Asn/Gln amidotransferase domain-containing protein: minibinder replacements at the charged helical site

The site on this target poses a mixed chemical problem. Most of it lies on helices, where a few leucines and a glycine offer a small greasy surface, and around them stand many charged side chains, some acidic and some basic, often close to one another. A binder has to cover the greasy part while giving each nearby charge a neighbor it can tolerate. The target is the Asn/Gln amidotransferase domain-containing protein from a Deltaproteobacteria bacterium, and the binder is an 86-residue minibinder. Everything below, structures and outcomes alike, is computed by a model and not measured, so whether any of these designs really binds is unknown.

Target sequence: MAAWIFEFVADVLEQRTDLDKLEARGTVRLALKEAGLDARTVTGEQMQVMLEKVMPNEIRSRGVDDPDGVCTGIVTALKESDLESSAGEGESPESIFRRLAQG

Starting design: QSAADILYKLLVERGLVSEKTKQKILNSILPYAKLLREAKSSKEALAAANKILSMNISEKEIKRIKEKVGEQKILYVFFEIVDEAN

Predicted starting complex, target first:
């Protein structure tokens, strides 16, 4: 269940680029590994940092047009999806606090 | 769509290995899953994937796979297989 962050990001990356499903997923997994993160447990906050700091260069090297724009779009989509709560997922203290502050 | 189905499409459908050889490759991945999980760079991850291949097929077959499919796609499907096993 904790892998939904990874799955969502990989799916949006596939939808917004010419990367196929395997390439999109593999690119994200490898970037996470290089940062010492695990696709099964990565949080939305961690993934946002990855999309802002690491992923633009990774997908540029794979021929993606407008890598910064693609990554920003994924961050926006991720934030919208993260606001939808899911039971049993590993929320960070900041995510929990953010939800309560909105309430 | 399991990772085994993806491996079939990449290797067997393209005539690069037999179904039996694909199954041998698949069976070899899990014993080496730790190497794939612990890899911290593309170079380390590719080395682990190449080790798995070299245990099951000849260097000539590996060269053909790299030319037709690419090292990175093979690595990516191995990542999927390891992930599904957990």
């Amino acid at each position: 269940m904790a892998a939904w962050i990874f799955e969502f990001v990989a799916d949006v990356l596939e939808q917004r680029t010419d990367l196929d499903k395997l390439e999109a997923r593999g690119t994200v997994r490898l970037a996470l590994k290089e940062a010492g993160l695990d696709a099964r447990t990565v949080t939305g906050e961690q993934m946002q940092v990855m999309l802002e700091k690491v992923m633009p260069n990774e997908i540029r090297s794979r021929g993606v047009d407008d890598p910064d724009g693609v990554c920003t779009g994924i961050v926006t989509a991720l934030k919208e999806s993260d606001l939808e709560s899911s039971a049993g997922e590993g929320e960070s203290p900041e995510s929990i606090f953010r939800r309560l502050a909105q309430g | 769509q399991s990772a085994a189905d993806i491996l079939y499409k990449l290797l067997v459908e393209r005539g690069l290995v037999s179904e039996k050889t694909k199954q041998k490759i698949l069976n070899s991945i899990l014993p080496y899953a730790k190497l794939l999980r612990e890899a911290k760079s593309s170079k380390e991850a590719l080395a682990a994937a190449n080790k798995i291949l070299s245990m099951n097929i000849s260097e000539k077959e590996i060269k053909r796979i790299k030319e037709k499919v690419g090292e990175q796609k093979i690595l990516y499907v191995f990542f999927e297989i390891v992930d599904e096993a957990n």

In the starting design, helix 6 of the binder supplies most of the contacts. Y76 packs on the target's L22, E23 and G26 and hydrogen-bonds to its R62. F79 lies on the target's R29, L30 and K33, while E80 and D83 form salt bridges with the target's arginines. On helix 3, the backbones of L36 and R37 hydrogen-bond to the target's K33. Each step below is compared with the current lead, which at the outset is this design.

Step 1 combines K73→V and F79→Y, both on helix 6. Predicted affinity decreases sharply, and the current lead stays. K73 forms a salt bridge with the target's D20 and rests against its E23; F79 covers the target's R29, L30 and K33. The model no longer places either new side chain with confidence. Valine has no charge to offer D20, which probably hurts, but the two replacements cannot be separated.

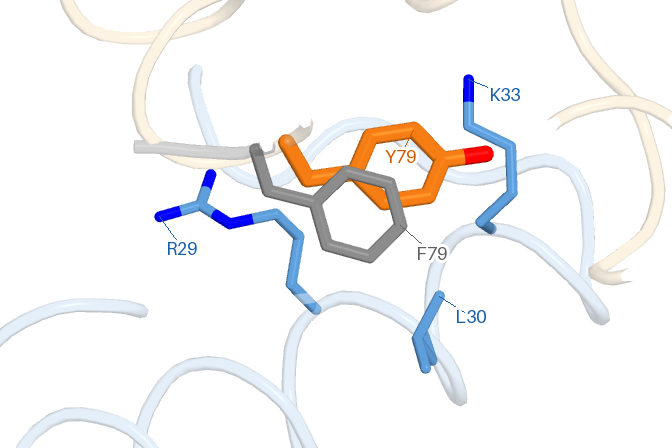
F79→Y in close-up, with the old side chain in gray, the new one in orange and the target's R29, L30 and K33 in blue. Only one of the repeated predictions is pictured each time, with dashes for its possible hydrogen bonds; the text goes by what most predictions agree on, which may be fewer bonds.

Step 2 combines S42→E on helix 4 and I81→V on helix 6. The pair is predicted to be helpful, and the design carrying both becomes the current lead. S42 only grazes the target's L30 and E34, whereas E42 packs against L30, probably because its side chain is longer. Position 81 has no lasting contact with the target before or after. Elsewhere, the binder's D83 gains a salt bridge with the target's R25, though it also comes near the acidic E7. The contacts point to E42, but no variant isolates it.

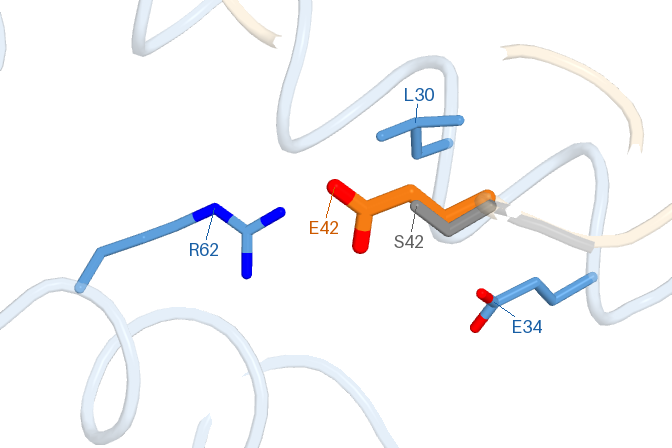
S42→E in close-up, with the target's L30, E34 and R62.

Step 3 combines Y76→R on helix 6 and N86→I in the loop at the end of the chain. The pair is computed to be strongly unfavorable, and the current lead is kept. Y76 packs on the target's L22, E23 and G26 and hydrogen-bonds to R62; N86 merely brushes the target's R40. Neither new residue is placed reliably. Arginine lacks the tyrosine's aromatic ring and brings a positive charge toward R62, a likely handicap, although N86→I may contribute.

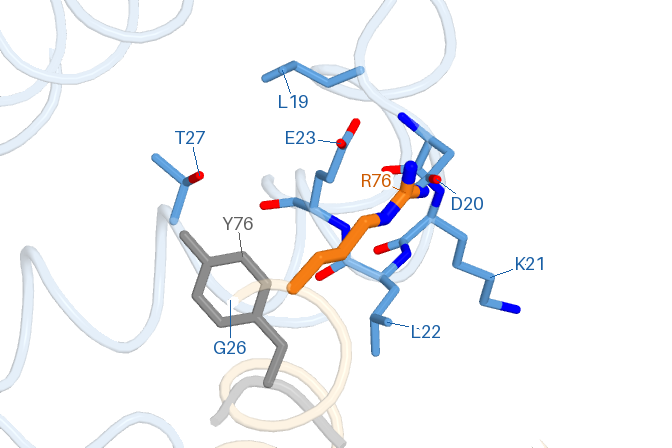
Y76→R laid onto the earlier design's pose, with the target's L19, D20, K21, L22, E23, G26 and T27.

Step 4 makes one replacement, A39→Y, in the loop after helix 3. It is predicted to be very harmful, so the lead does not change. The small A39 hardly meets the target's K33, while Y39 packs on both L30 and K33. That gain comes with losses: the backbone hydrogen bond from L36 to K33, the packing of F79 on R29 and that of E80 on R25. The likely reason is size, with the bulky ring displacing neighbors that were already well settled.

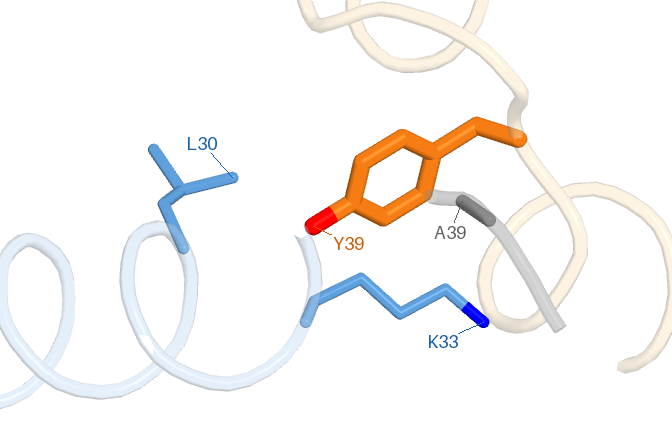
A39→Y in close-up, with the target's L30 and K33.

Step 5 combines Y76→N and D83→N, both on helix 6. Predicted affinity drops by a large margin, and the current lead remains. Y76 has the contacts described above, and D83 forms salt bridges with the target's R25 and R29. Neither asparagine is positioned with confidence. Asparagine is small and has no ring at 76, and it has no charge to pair with arginines at 83. Either loss could matter, and the step does not say which matters more.

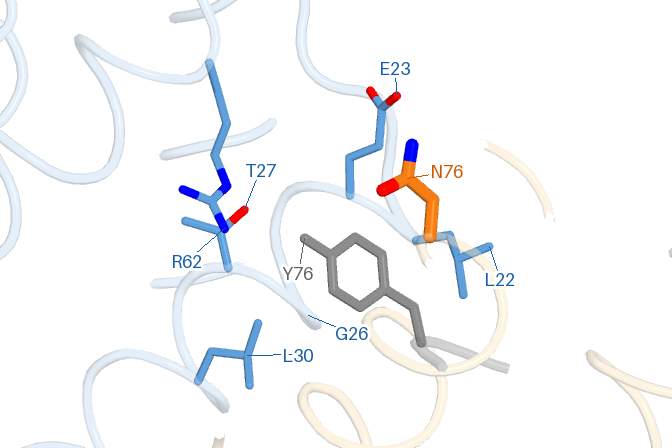
Y76→N laid onto the earlier design's pose, with the target's L22, E23, G26, T27, L30 and R62.

Step 6 combines E80→R and D83→M, again on helix 6. Computed as strongly unfavorable, the pair is not carried forward. In the lead, E80 and D83 both form salt bridges with the target's R25 and R29. The replacements leave a positive charge at 80 and no charge at 83, and the model cannot settle either side chain. Repulsion between like charges is a reasonable inference for R80, but the effect of M83 is not separated from it.

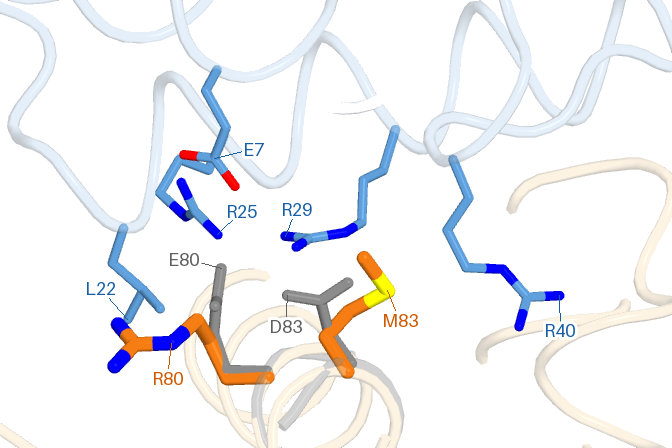
D83→M and E80→R laid onto the earlier design's pose, with the target's E7, L22, R25, R29 and R40.

Step 7 makes one replacement, L75→P, within helix 6. It is predicted to be severely harmful, and the lead stands. L75 itself has only a light contact with the target's L30, and P75 has none that lasts. The wider losses are more telling: E42 no longer packs on L30, and D83 gives up its salt bridge with R25 along with its closeness to E7. Proline tends to disrupt helices, so the damage probably spreads through the binder's own shape.

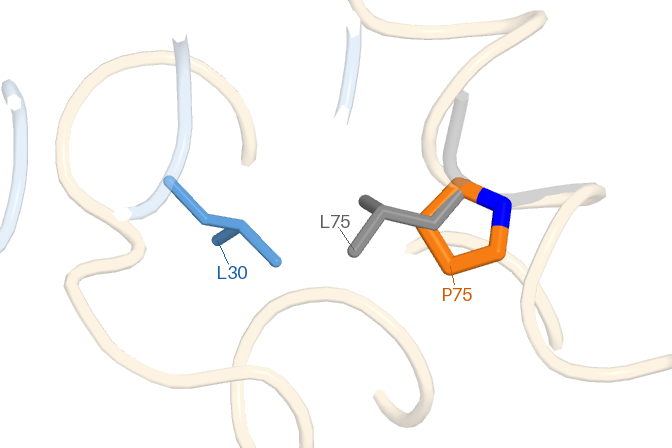
L75→P in close-up, with the target's L30.

Step 8 combines R37→Q on helix 3 and F79→E on helix 6. Predicted affinity falls steeply, leaving the lead in place. R37 hydrogen-bonds to the target's K33 through its backbone, while its side chain sits near the like-charged R40. F79 lies on R29, L30 and K33. Neither new residue has a dependable position. Glutamate might be expected to suit R29 and K33, yet it gives up the greasy ring that covers L30, a plausible cost. The share due to R37→Q is unknown.

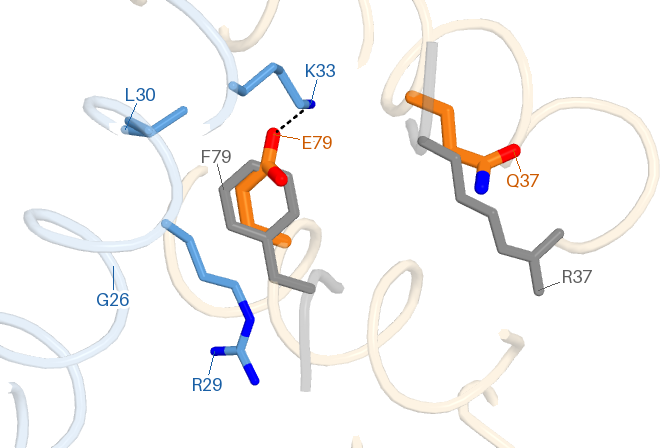
F79→E and R37→Q in close-up, with the target's G26, R29, L30 and K33.

Step 9 combines I6→M on helix 1 and E80→W on helix 6. The outcome is a large predicted decrease in affinity, and the lead is retained. M6 makes fuller contact with the target's L22 than I6 does. W80, however, turns to K21 and L22 and loses the salt bridges that E80 makes with R25 and R29. K73 also leaves E23, and D83 no longer packs on R29. An uncharged tryptophan cannot replace an acid between two arginines, which probably outweighs the added greasy contact.

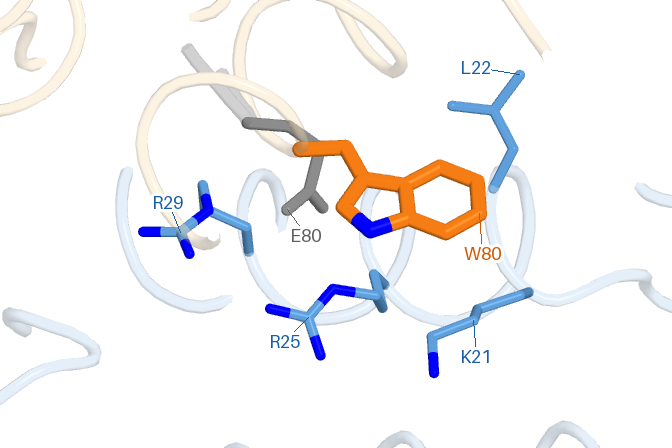
E80→W in close-up, with the target's K21, L22, R25 and R29.

Step 10 combines E42→K on helix 4 and Y76→V on helix 6. The model computes this as highly unfavorable, and neither replacement is kept. E42 packs on the target's L30, and Y76 covers L22, E23 and G26 while bonding to R62. Both new side chains are left without a trustworthy position. Valine is greasy but small, with no ring and no hydroxyl, so it probably cannot do the tyrosine's work. What K42 adds to the loss remains open.

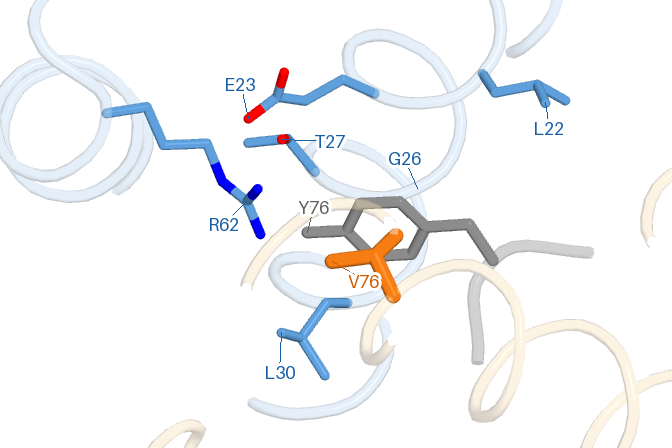
Y76→V in close-up, with the target's L22, E23, G26, T27, L30 and R62.

Step 11 combines V77→P and F79→Q on helix 6. Predicted to be very harmful, the pair leaves the lead as it is. V77 packs on the target's L22, and F79 on R29, L30 and K33; the model places neither replacement with confidence. Proline is a poor fit inside a helix, and glutamine swaps a greasy ring for a polar chain. Both are likely costs, and they cannot be told apart here.

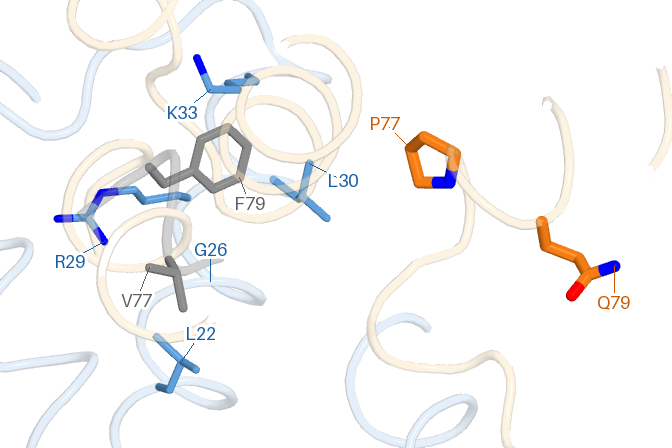
F79→Q and V77→P laid onto the earlier design's pose, with the target's L22, G26, R29, L30 and K33.

Step 12 makes one replacement, Y76→Q. Predicted affinity decreases greatly, and the lead is unchanged. With nothing else altered, this loss belongs to position 76. The tyrosine's packing on the target's L22, E23 and G26 and its hydrogen bond to R62 give way to a glutamine that the model cannot place reliably. Glutamine is polar and of fair length, so the missing aromatic ring is the likeliest reason.

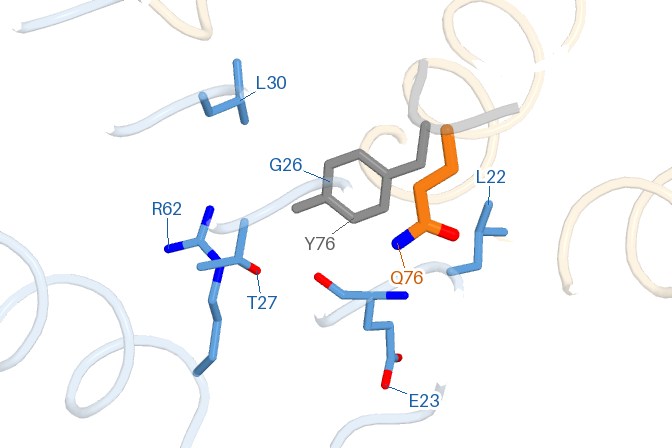
Y76→Q laid onto the earlier design's pose, with the target's L22, E23, G26, T27, L30 and R62.

Step 13 combines K73→E and V77→M on helix 6. The pair is computed to be strongly unfavorable, so the lead continues. K73 pairs with the target's D20, whereas E73 sets a second negative charge beside it. M77 keeps only a glancing contact with L22, where V77 packs firmly, and D83 loses its salt bridge with R25. The reversed charge at 73 is a probable cause, with M77 a possible contributor.

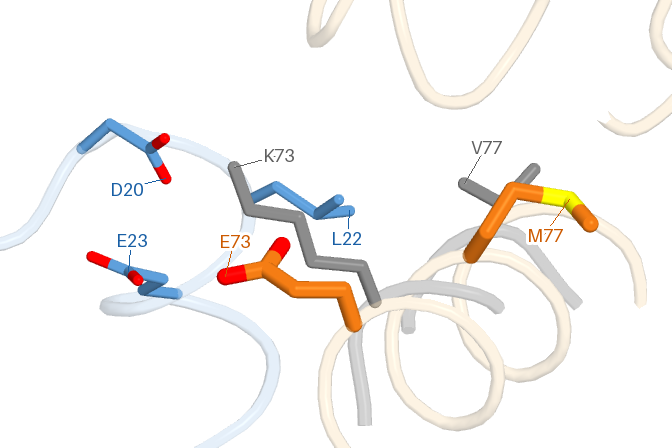
K73→E and V77→M in close-up, with the target's D20, L22 and E23.

Step 14 combines I6→V on helix 1 and E42→D on helix 4. Predicted affinity decreases by a large amount, and the lead holds. The local contacts do not explain this: V6 grazes the target's L22 much as I6 does, and D42 still packs on L30 while its backbone gains a hydrogen bond to E34. The visible losses lie on helix 6, where E80 no longer packs on R25 and D83 loses its salt bridge with the same arginine.

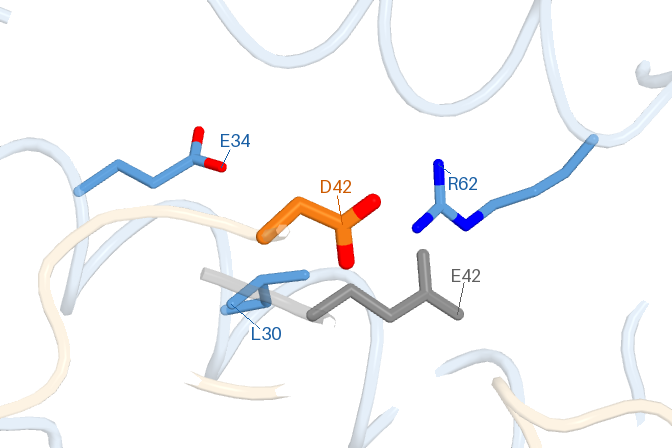
E42→D in close-up, with the target's L30, E34 and R62.

Step 15 combines L36→A on helix 3 and Q72→V on helix 6. It is predicted to be markedly harmful, and the lead is not replaced. L36 hydrogen-bonds to the target's K33 through its backbone, and Q72 only skims R62. Neither new residue is confidently placed. Alanine also has a backbone, so the listed contacts do not explain the size of the loss.

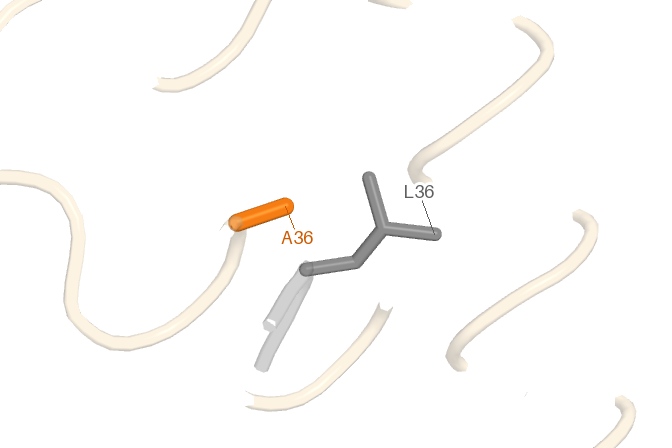
L36→A in close-up, where no target residue is close enough to be drawn.

Step 16 combines A39→E in the loop and E42→W on helix 4. The pair is computed to be very unfavorable and goes no further. On paper the local contacts look sound: the backbone of E39 hydrogen-bonds to the target's K33, and W42 packs on L30 as E42 does. Yet D83 loses its salt bridge with R25. Tryptophan's bulk may be part of the trouble, but the contacts leave the cause unclear.

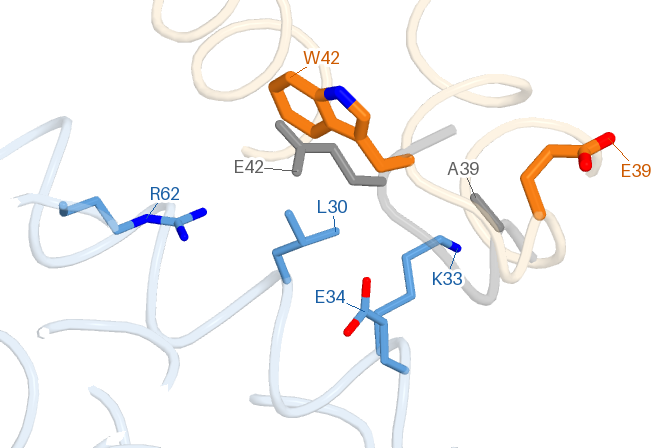
E42→W and A39→E in close-up, with the target's L30, K33, E34 and R62.

Step 17 makes one replacement, R37→E, on helix 3. Predicted affinity increases, and this design becomes the current lead. The backbone hydrogen bond to the target's K33 is kept, so the change lies in the side chain. R37 sits near the target's R40, positive beside positive, and E37 removes that clash. Relief of repulsion is the likely reason, and a negative charge also suits a neighborhood holding K33 and R40.

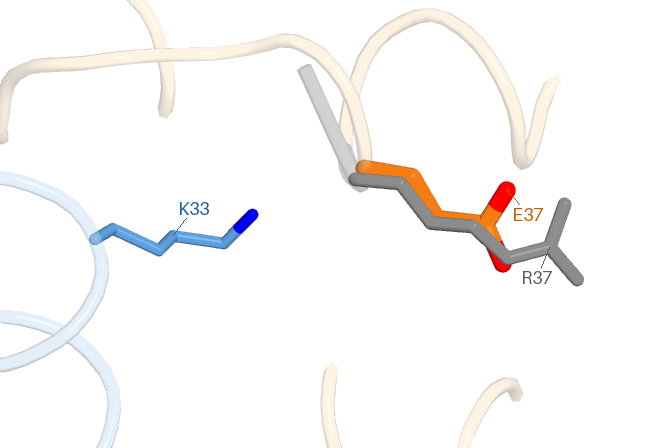
R37→E in close-up, with the target's K33.

Step 18 makes one replacement, E42→P, on helix 4. It is predicted to be harmful, though less drastically than many of the losses above, and the lead stays. In this lead E42 packs on the target's L30, and its backbone hydrogen-bonds to E34 despite the like charge nearby. P42 packs on both L30 and E34 but loses the hydrogen bond. That loss probably outweighs the extra packing.

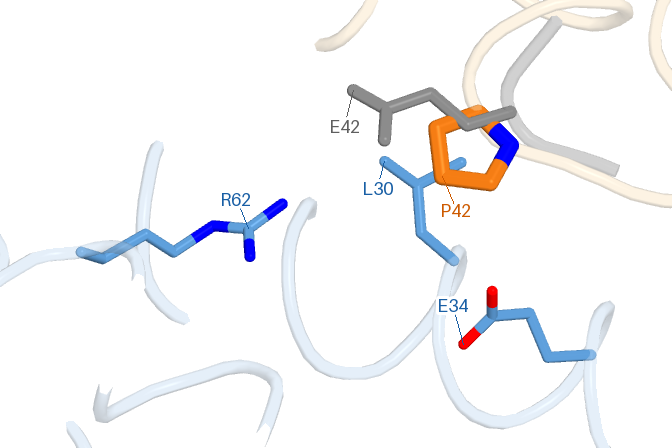
E42→P in close-up, with the target's L30, E34 and R62.

Step 19 combines Y76→T and F79→Q on helix 6. Predicted affinity decreases sharply, and the lead is kept. Y76 now packs on the target's L30 as well as on L22, E23 and G26, and F79 covers R29, L30 and K33. Neither replacement is placed with confidence. Both remove an aromatic ring from the greasy part of the site, which is the probable cause, though their shares are not separated.

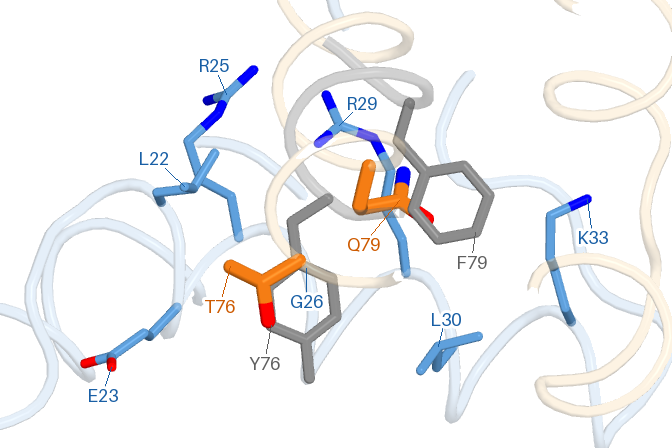
Y76→T and F79→Q laid onto the earlier design's pose, with the target's L22, E23, R25, G26, R29, L30 and K33.

The overall best is therefore the lead from step 17, which carries S42→E, I81→V and R37→E. Its predicted affinity is far above that of the starting design.

Final design: QSAADILYKLLVERGLVSEKTKQKILNSILPYAKLLEEAKSEKEALAAANKILSMNISEKEIKRIKEKVGEQKILYVFFEVVDEAN

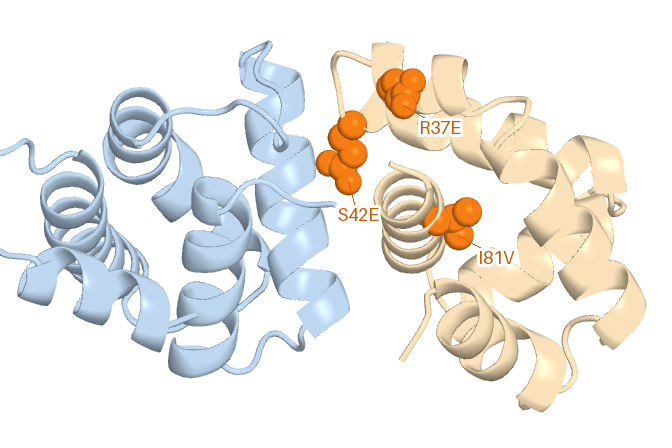
The whole final complex, with the target in pale blue, the binder in pale orange and the side chains that differ from the start as orange spheres.

What the predictions favor at this target is an aromatic, acid-bearing helix 6. Position 76 is the clearest case: it wants tyrosine, whose ring covers the target's L22, E23, G26 and L30 while it bonds to R62. Glutamine alone is enough to bring a large loss, and arginine, asparagine, valine and threonine fare no better in combinations. Position 79 appears to want phenylalanine over R29, L30 and K33; tyrosine, glutamate and glutamine all appear in losing pairs, so that lesson is less certain. Positions 80 and 83 seem to need acids facing R25 and R29, though neither is tested alone. Lysine at 73, near D20 and E23, and valine at 77, against L22, are favored with the same caution.

Away from helix 6, glutamate is favored at 37, where arginine sits too near R40. Glutamate also looks best at 42, but packing on L30 cannot be the whole reason, since aspartate, tryptophan and proline keep that contact and still do worse. Position 39 favors a small residue: tyrosine alone is costly there, and glutamate fails in a pair. The predictions also advise against proline at 75, and probably at 77, against positive charge facing the target's arginines, and against trading a settled salt bridge for extra greasy contact.